# Mutating a minibinder against an Actinomycetota nucleotidyltransferase domain protein

The binder covers a surface of this nucleotidyltransferase domain protein made up of a helix, the loop leading into it, and neighboring strands and loops. The surface carries both nonpolar and charged side chains. All structures and binding effects described here are calculated, and only experiments could confirm them.

Target: MYPAAAHPACVRYDTHMTSREAIRRLNRDRKKLRALHVLHIAVFGSTARDEATPHSDVDLLVEFEPGAPVGLFAYVRLLDHLADVMNSRIDLATPGALRPEMRDEIMAEAIRAF

Starting binder, 74 residues: SPLYYVRRFMEEKYEKEDPEKGKKPYKALDRMEKILEKLEDPNLSKEERKEYLAELLAILKKNPELEKDFLFLQ

This is the structural model for those sequences.
Amino acid sequence: MYPAAAHPACVRYDTHMTSREAIRRLNRDRKKLRALHVLHIAVFGSTARDEATPHSDVDLLVEFEPGAPVGLFAYVRLLDHLADVMNSRIDLATPGALRPEMRDEIMAEAIRAF
Amino acid sequence: SPLYYVRRFMEEKYEKEDPEKGKKPYKALDRMEKILEKLEDPNLSKEERKEYLAELLAILKKNPELEKDFLFLQ
């Protein structure tokens, strides 16, 4: 039952994404994200609350540069890139696409990487 | 879901059935929906995810009209 191969003291203490690690990865990747038209990006949801599990998606709130030509193709490319950066499943949202009843809560908990 | 906005766009834009179902844009949408179902599988491997995402991008490249209709970012 207990996995001997999962020794937290012998490897990183966990395998799930923390808010600090997510922010670090996003800032390290800033130039590439700028090239993909990202003006601002933040972490929200369980990752921002440090309640993420290994099975949690990483919730990202992205704001694109005004007037950027972001269509469906560019959006899917960004989604794929961010999944690689985070080595995790991600859920990507924009401020304008947030449901009004959820917008205030999400914006209040979001931790901005840049 | 990681592709919530792509799925929502497809449902809002093409939810209503067209009597000529099977025309090029509807066939592409059918395949895209199946890909999204696979991508929602919590047991999907990273390698399988990359393959499905690559297929999705290829479909969008072949169907530029779908790219022009994508409005969720306004």
């Amino acid at each position: 039952m207990y996995p001997a191969a999962a020794h937290p003291a012998c490897v990183r203490y966990d395998t799930h994404m923390t808010s600090r690690e997510a922010i670090r990865r996003l800032n390290r990747d800033r130039k590439k994200l700028r090239a993909l038209h990202v003006l601002h990006i933040a972490v929200f949801g369980s990752t921002a609350r440090d309640e993420a599990t290994p099975h949690s998606d990483v919730d990202l709130l992205v704001e694109f540069e005004p007037g950027a030509p972001v269509g469906l193709f560019a959006y899917v490319r960004l989604l794929d890139h961010l999944a690689d950066v985070m080595n995790s499943r991600i859920d990507l949202a924009t401020p304008g696409a947030l449901r009004p009843e959820m917008r205030d809560e999400i914006m209040a908990e979001a931790i901005r990487a840049f | 879901s990681p592709l919530y906005y792509v799925r929502r766009f497809m449902e809002e834009k093409y939810e209503k059935e067209d009597p000529e179902k099977g025309k090029k844009p509807y066939k592409a949408l059918d395949r895209m929906e199946k890909i999204l179902e696979k991508l929602e599988d919590p047991n999907l491997s990273k390698e399988e995810r990359k393959e499905y995402l690559a297929e999705l991008l290829a479909i969008l490249k072949k169907n530029p009209e779908l790219e022009k209709d994508f409005l969720f970012l306004q």

Each step makes one mutation in the working design, the best binder so far. Mutations always refer to the binder, and target residues are identified as such.

## 1. L53K

L53 lies in the third helix, with no assignable contacts because the starting design has no reliable binding pose. Lysine here is predicted to be harmful. The pose remains uncertain, so contacts offer no explanation.

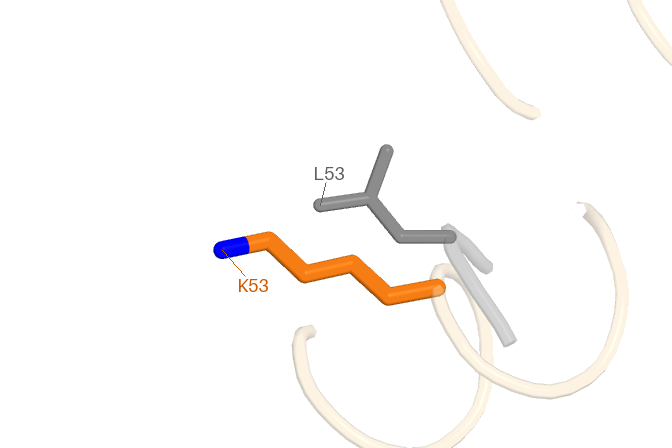
L53K, with the old binder overlaid on the new pose, the old side chain gray and the new orange; target residues, blue in close-ups, are too distant to appear. Only one of the repeated predictions is pictured each time, with dashes for its possible hydrogen bonds; the description keeps to bonds found in a majority of the models.

## 2. L53G

The same leucine, still without known partners, becomes glycine. This too is predicted to be harmful, and no dependable pose emerges. Glycine may weaken the helix.

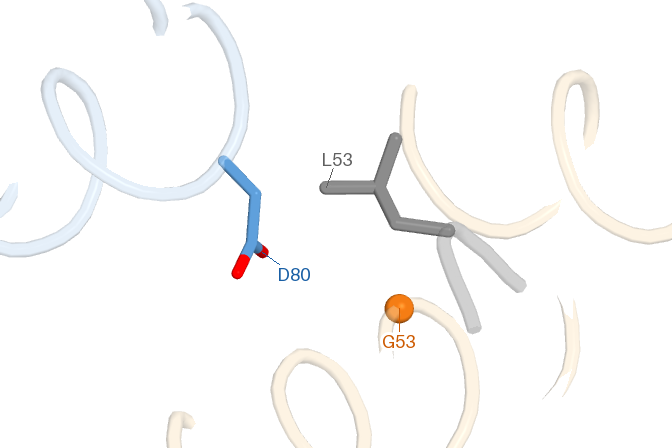
L53G with target D80.

## 3. F70A

F70 sits in the binder's C-terminal loop, its contacts likewise unresolved. Trimming it to alanine is predicted to be harmful. The binder's placement stays unclear, leaving any role for the ring undetermined.

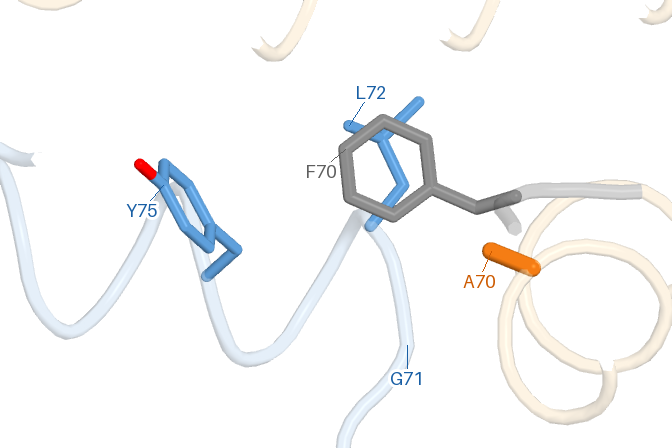
F70A with target G71, L72 and Y75.

## 4. E67V

Valine replaces E67, an acidic residue in the same loop with no established partner. The predicted effect is harmful. With neither version convincingly docked, the cause is unknown.

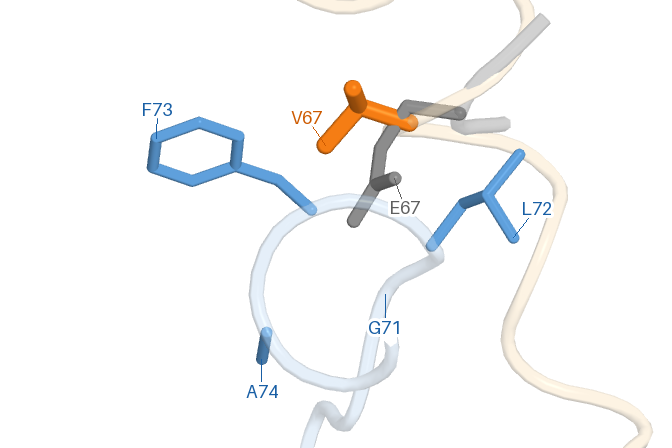
E67V with target G71, L72, F73 and A74.

## 5. F72V

F72, another loop residue without defined contacts, becomes valine. The mutation is predicted to be helpful and enters the working design.

A credible pose now appears. V72 nestles against target F64, V70 and Y75 and forms a backbone-to-backbone hydrogen bond with target V70. Valine is compact and favors an extended backbone, which probably suits both the nonpolar patch and this pairing.

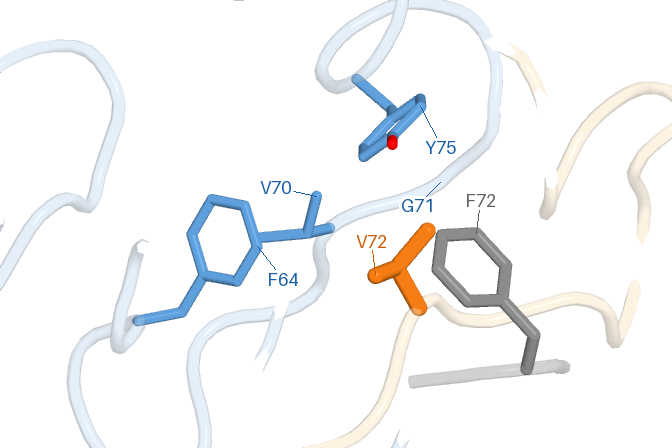
F72V with target F64, V70, G71 and Y75, the old binder overlaid on the new pose.

## 6. V72M

Methionine replaces V72, which touches target F64, V70 and Y75. The change is predicted to be harmful, so valine stays.

M72 makes no lasting contact. Binder V6 gains target Y75, but binder P2 leaves target L79 and binder Y5 loses its hydrogen bond to target T94. A long, flexible side chain seems to anchor the loop less well.

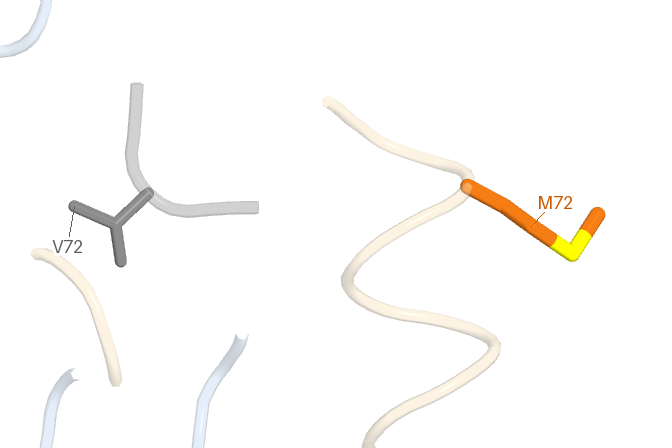
V72M, the old binder overlaid on the new pose, with no target residue near enough to show.

## 7. L73S

Loop residue L73, which only grazes target T94, becomes serine. This is predicted to be very helpful and is carried forward alongside F72V.

S73 has no persistent target contact at this stage, so contacts do not explain the gain. Removing a poorly buried leucine may let the loop settle.

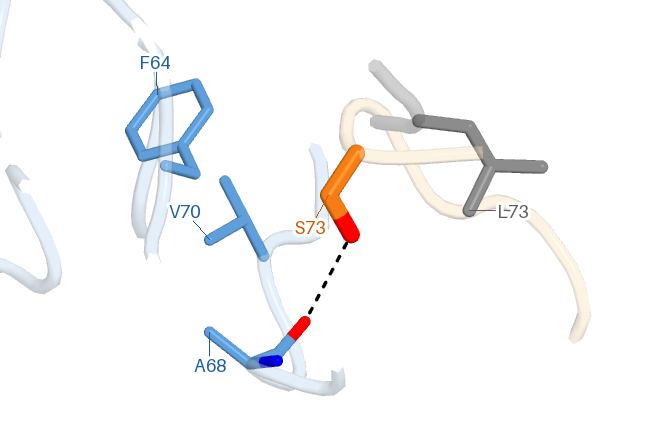
L73S with target F64, A68 and V70.

## 8. F70N

F70 now rests on target L72. Exchanging it for asparagine is predicted to be very harmful.

N70 hydrogen-bonds to the backbone of target A68, and binder E67 and L71 gain contacts. However, binder P2, Y4 and Y5 lose interactions with target Y75, A97 and T94, respectively. The ring likely helps hold the whole binder in position, consistent with the predicted cost of alanine.

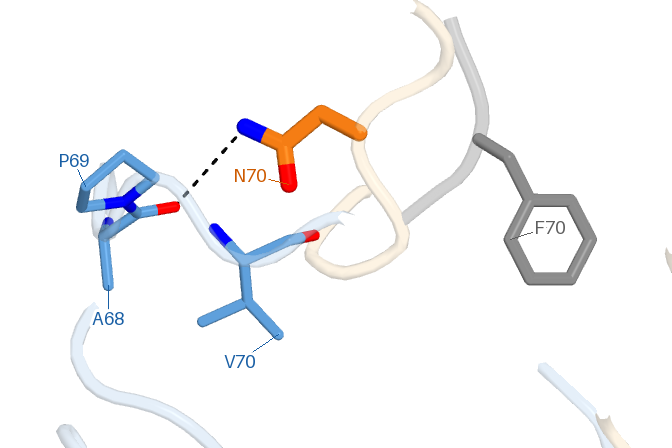
F70N with target A68, P69 and V70, the old binder overlaid on the new pose.

## 9. L71W

Tryptophan replaces loop residue L71, which lies against target P69. The substitution is predicted to be harmless but brings no clear gain, and leucine is kept.

W71 spreads over target P69, V70 and G71, while binder K61 loses target F73. Extra coverage here apparently adds little.

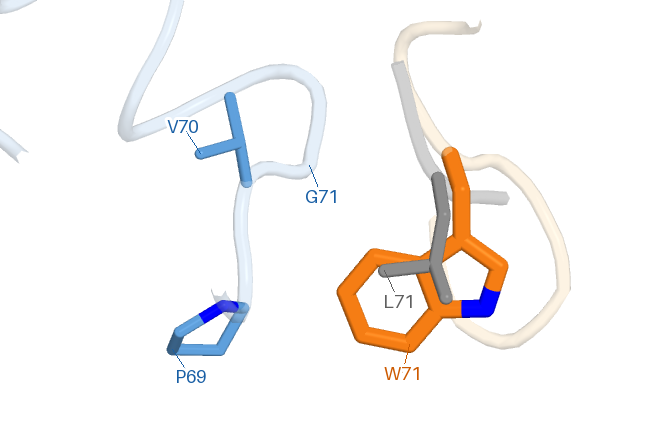
L71W with target P69, V70 and G71.

## 10. V72F

V72, seated on target F64, V70 and Y75, reverts to phenylalanine, this time beside S73. The reversion is predicted to be very harmful.

F72 keeps valine's contacts and backbone bond and also reaches target G71 and L72. Binder S73 meets target A68, but binder P2 loses its backbone hydrogen bond to target Y75. Together with the methionine result, this suggests that larger side chains fit poorly, even when they touch more.

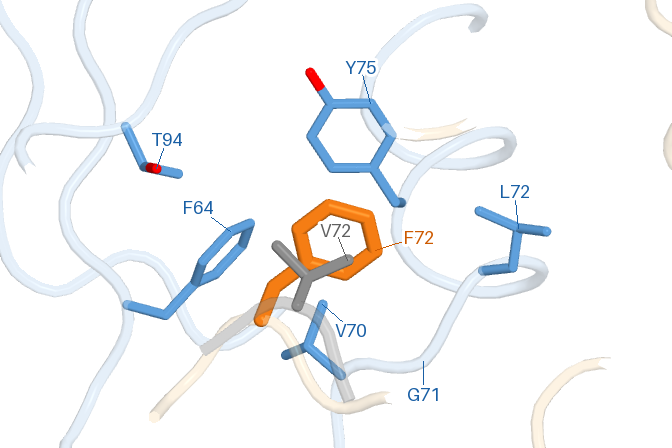
V72F with target F64, V70, G71, L72, Y75 and T94.

## 11. E67N

E67 lies along target G71 and L72 and hydrogen-bonds to the backbone of target L72 and F73. Shortening it to a neutral asparagine is predicted to be very harmful.

N67 retains the hydrogen bonds but not the packing. Binder P2 and K61 also lose their interactions with target Y75 and F73, respectively. Glutamate's length and charge probably suit the exposed backbone NH groups at the start of the target helix, and neither asparagine nor valine offers these features.

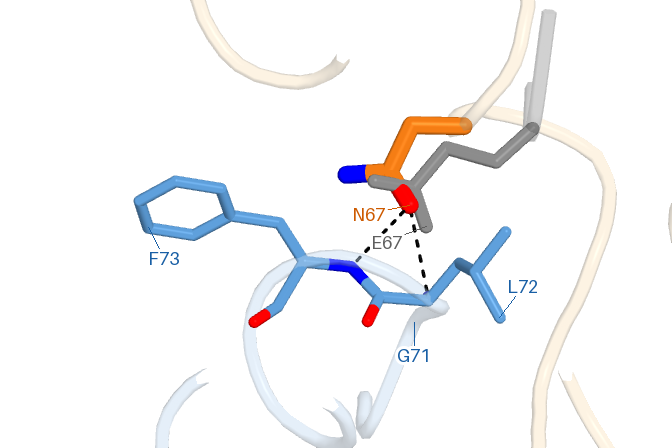
E67N with target G71, L72 and F73.

## 12. L71S

L71, in contact with target P69, is reduced to serine. This is predicted to be harmless, with no real advantage, so leucine remains.

S71 merely brushes target V70. Since both large and small replacements are tolerated, this side chain probably contributes little.

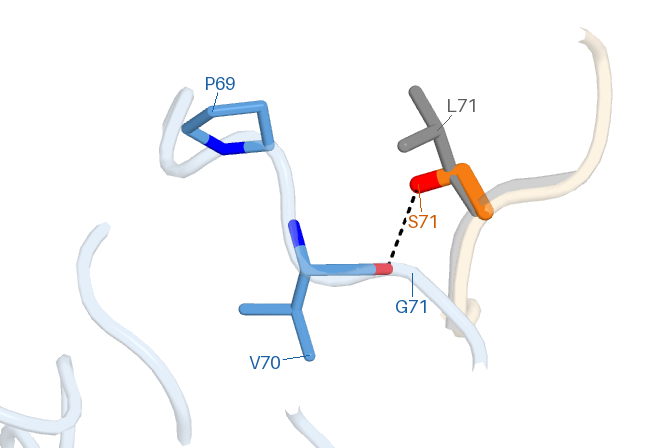
L71S with target P69, V70 and G71.

## 13. L57F

In the third helix, L57 presses against target F73, V76 and R77. Phenylalanine in its place is predicted to be very harmful.

F57 touches the same residues, and binder E67 gains target F73. Binder R49 trades an unfavorable approach to target R89 for salt bridges with target D80 and D84, but binder P2 loses its bond to target Y75. The ring may displace the helix, though these largely favorable changes leave the penalty poorly explained.

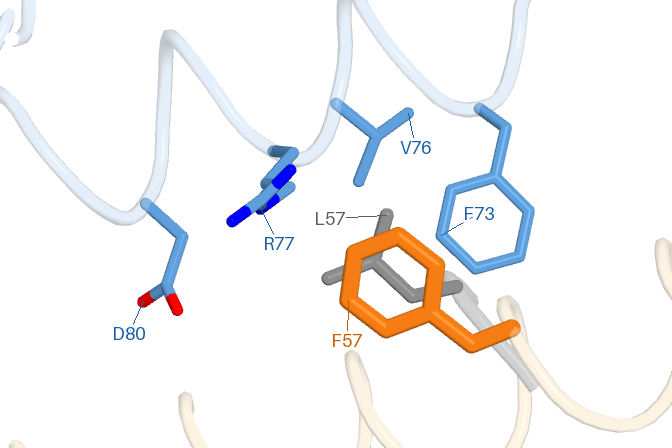
L57F with target F73, V76, R77 and D80.

## 14. F9Y

F9, in the first helix, contacts target L72. Adding a hydroxyl to make tyrosine is predicted to be very harmful.

The variant no longer docks reliably. A plausible reason is that the hydroxyl would be buried in nonpolar surroundings without a hydrogen-bond partner.

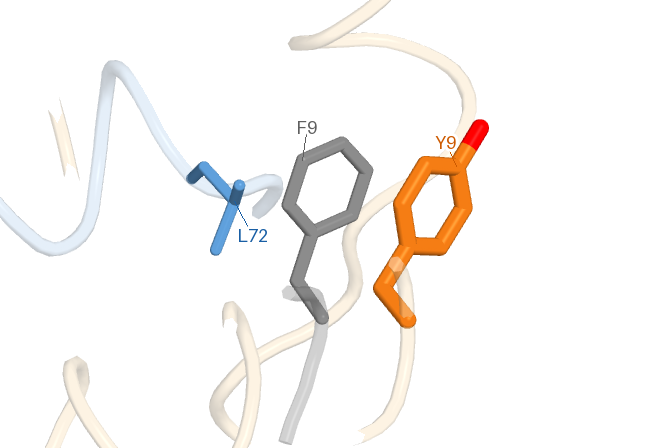
F9Y with target L72, the variant overlaid on the earlier design's pose.

## 15. E40D

E40, in the second helix, has no consistent contact with the target. Aspartate is predicted to be helpful here and joins the working design.

D40 also stays off the interface. Binder L3 and L53 now reach target L79, and the backbone hydrogen bond to target Y75 passes from binder P2 to Y4. The effect is presumably indirect, perhaps a small shift in helix packing.

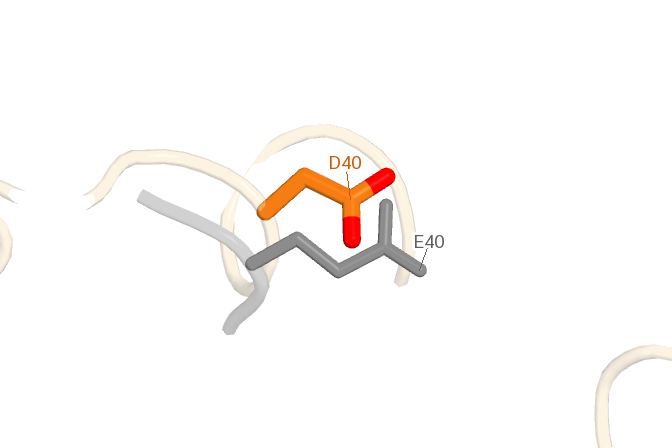
E40D, with no target residue near enough to show.

## 16. L53Y

Tyrosine replaces L53, which now leans on target L79. The mutation is predicted to be very harmful, and leucine is retained.

Y53 touches target V76, L79 and D80. Binder P2, V6 and K50 gain contacts, but binder L3, Y4 and Y5 lose interactions with target L79, Y75 and T94, respectively. The larger ring likely pushes the binder's N-terminal region out of place. With lysine and glycine also disfavored, the position appears to need a medium-sized nonpolar residue.

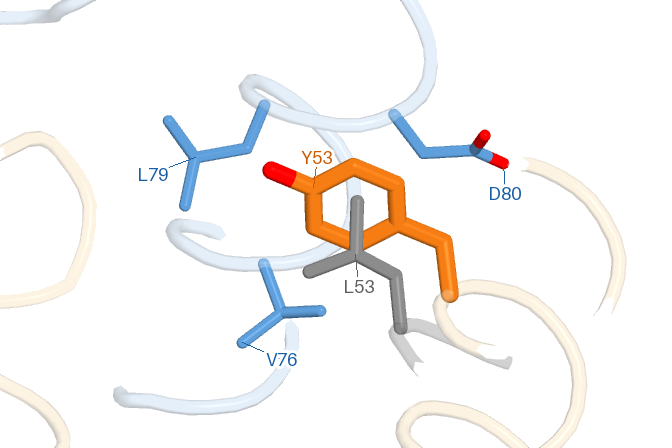
L53Y with target V76, L79 and D80.

## The resulting design

The best design carries E40D/F72V/L73S. It is predicted to bind far better than the start, with a confidently modelled interface.

Final sequence: SPLYYVRRFMEEKYEKEDPEKGKKPYKALDRMEKILEKLDDPNLSKEERKEYLAELLAILKKNPELEKDFLVSQ

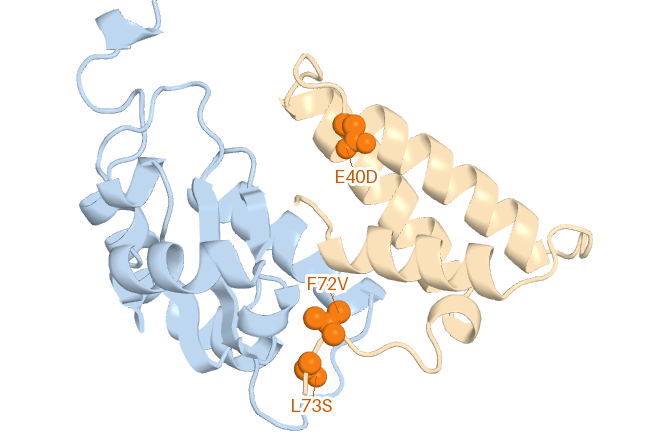
The final complex, with the target pale blue, the binder pale orange and the mutated side chains as orange spheres.

## What this target wants

The predictions favor closely fitted nonpolar side chains over the target helix: binder F9 and F70 on target L72, L57 on target F73, V76 and R77, and L53 on target L79. Binder L56 and L60 extend this patch, Y5 hydrogen-bonds to target T94, and K50 forms salt bridges with target D80 and D84, although these positions were not varied.

In the binder's C-terminal loop, the predictions favor glutamate at 67 to cap the target helix and compact valine at 72, paired with the backbone of target V70. Serine is preferred to leucine at 73, and in the final model it touches target F64 and V70 and hydrogen-bonds to the backbone of target A68. Binder position 71 is permissive, and aspartate at 40 appears to help from a distance.

The models argue against added bulk at binder positions 53, 57 and 72, polar groups at 9 and 70, and shortening E67. Extra contacts are no guarantee of better predicted binding, particularly when the binder's N-terminal region loses its hydrogen bond to target Y75.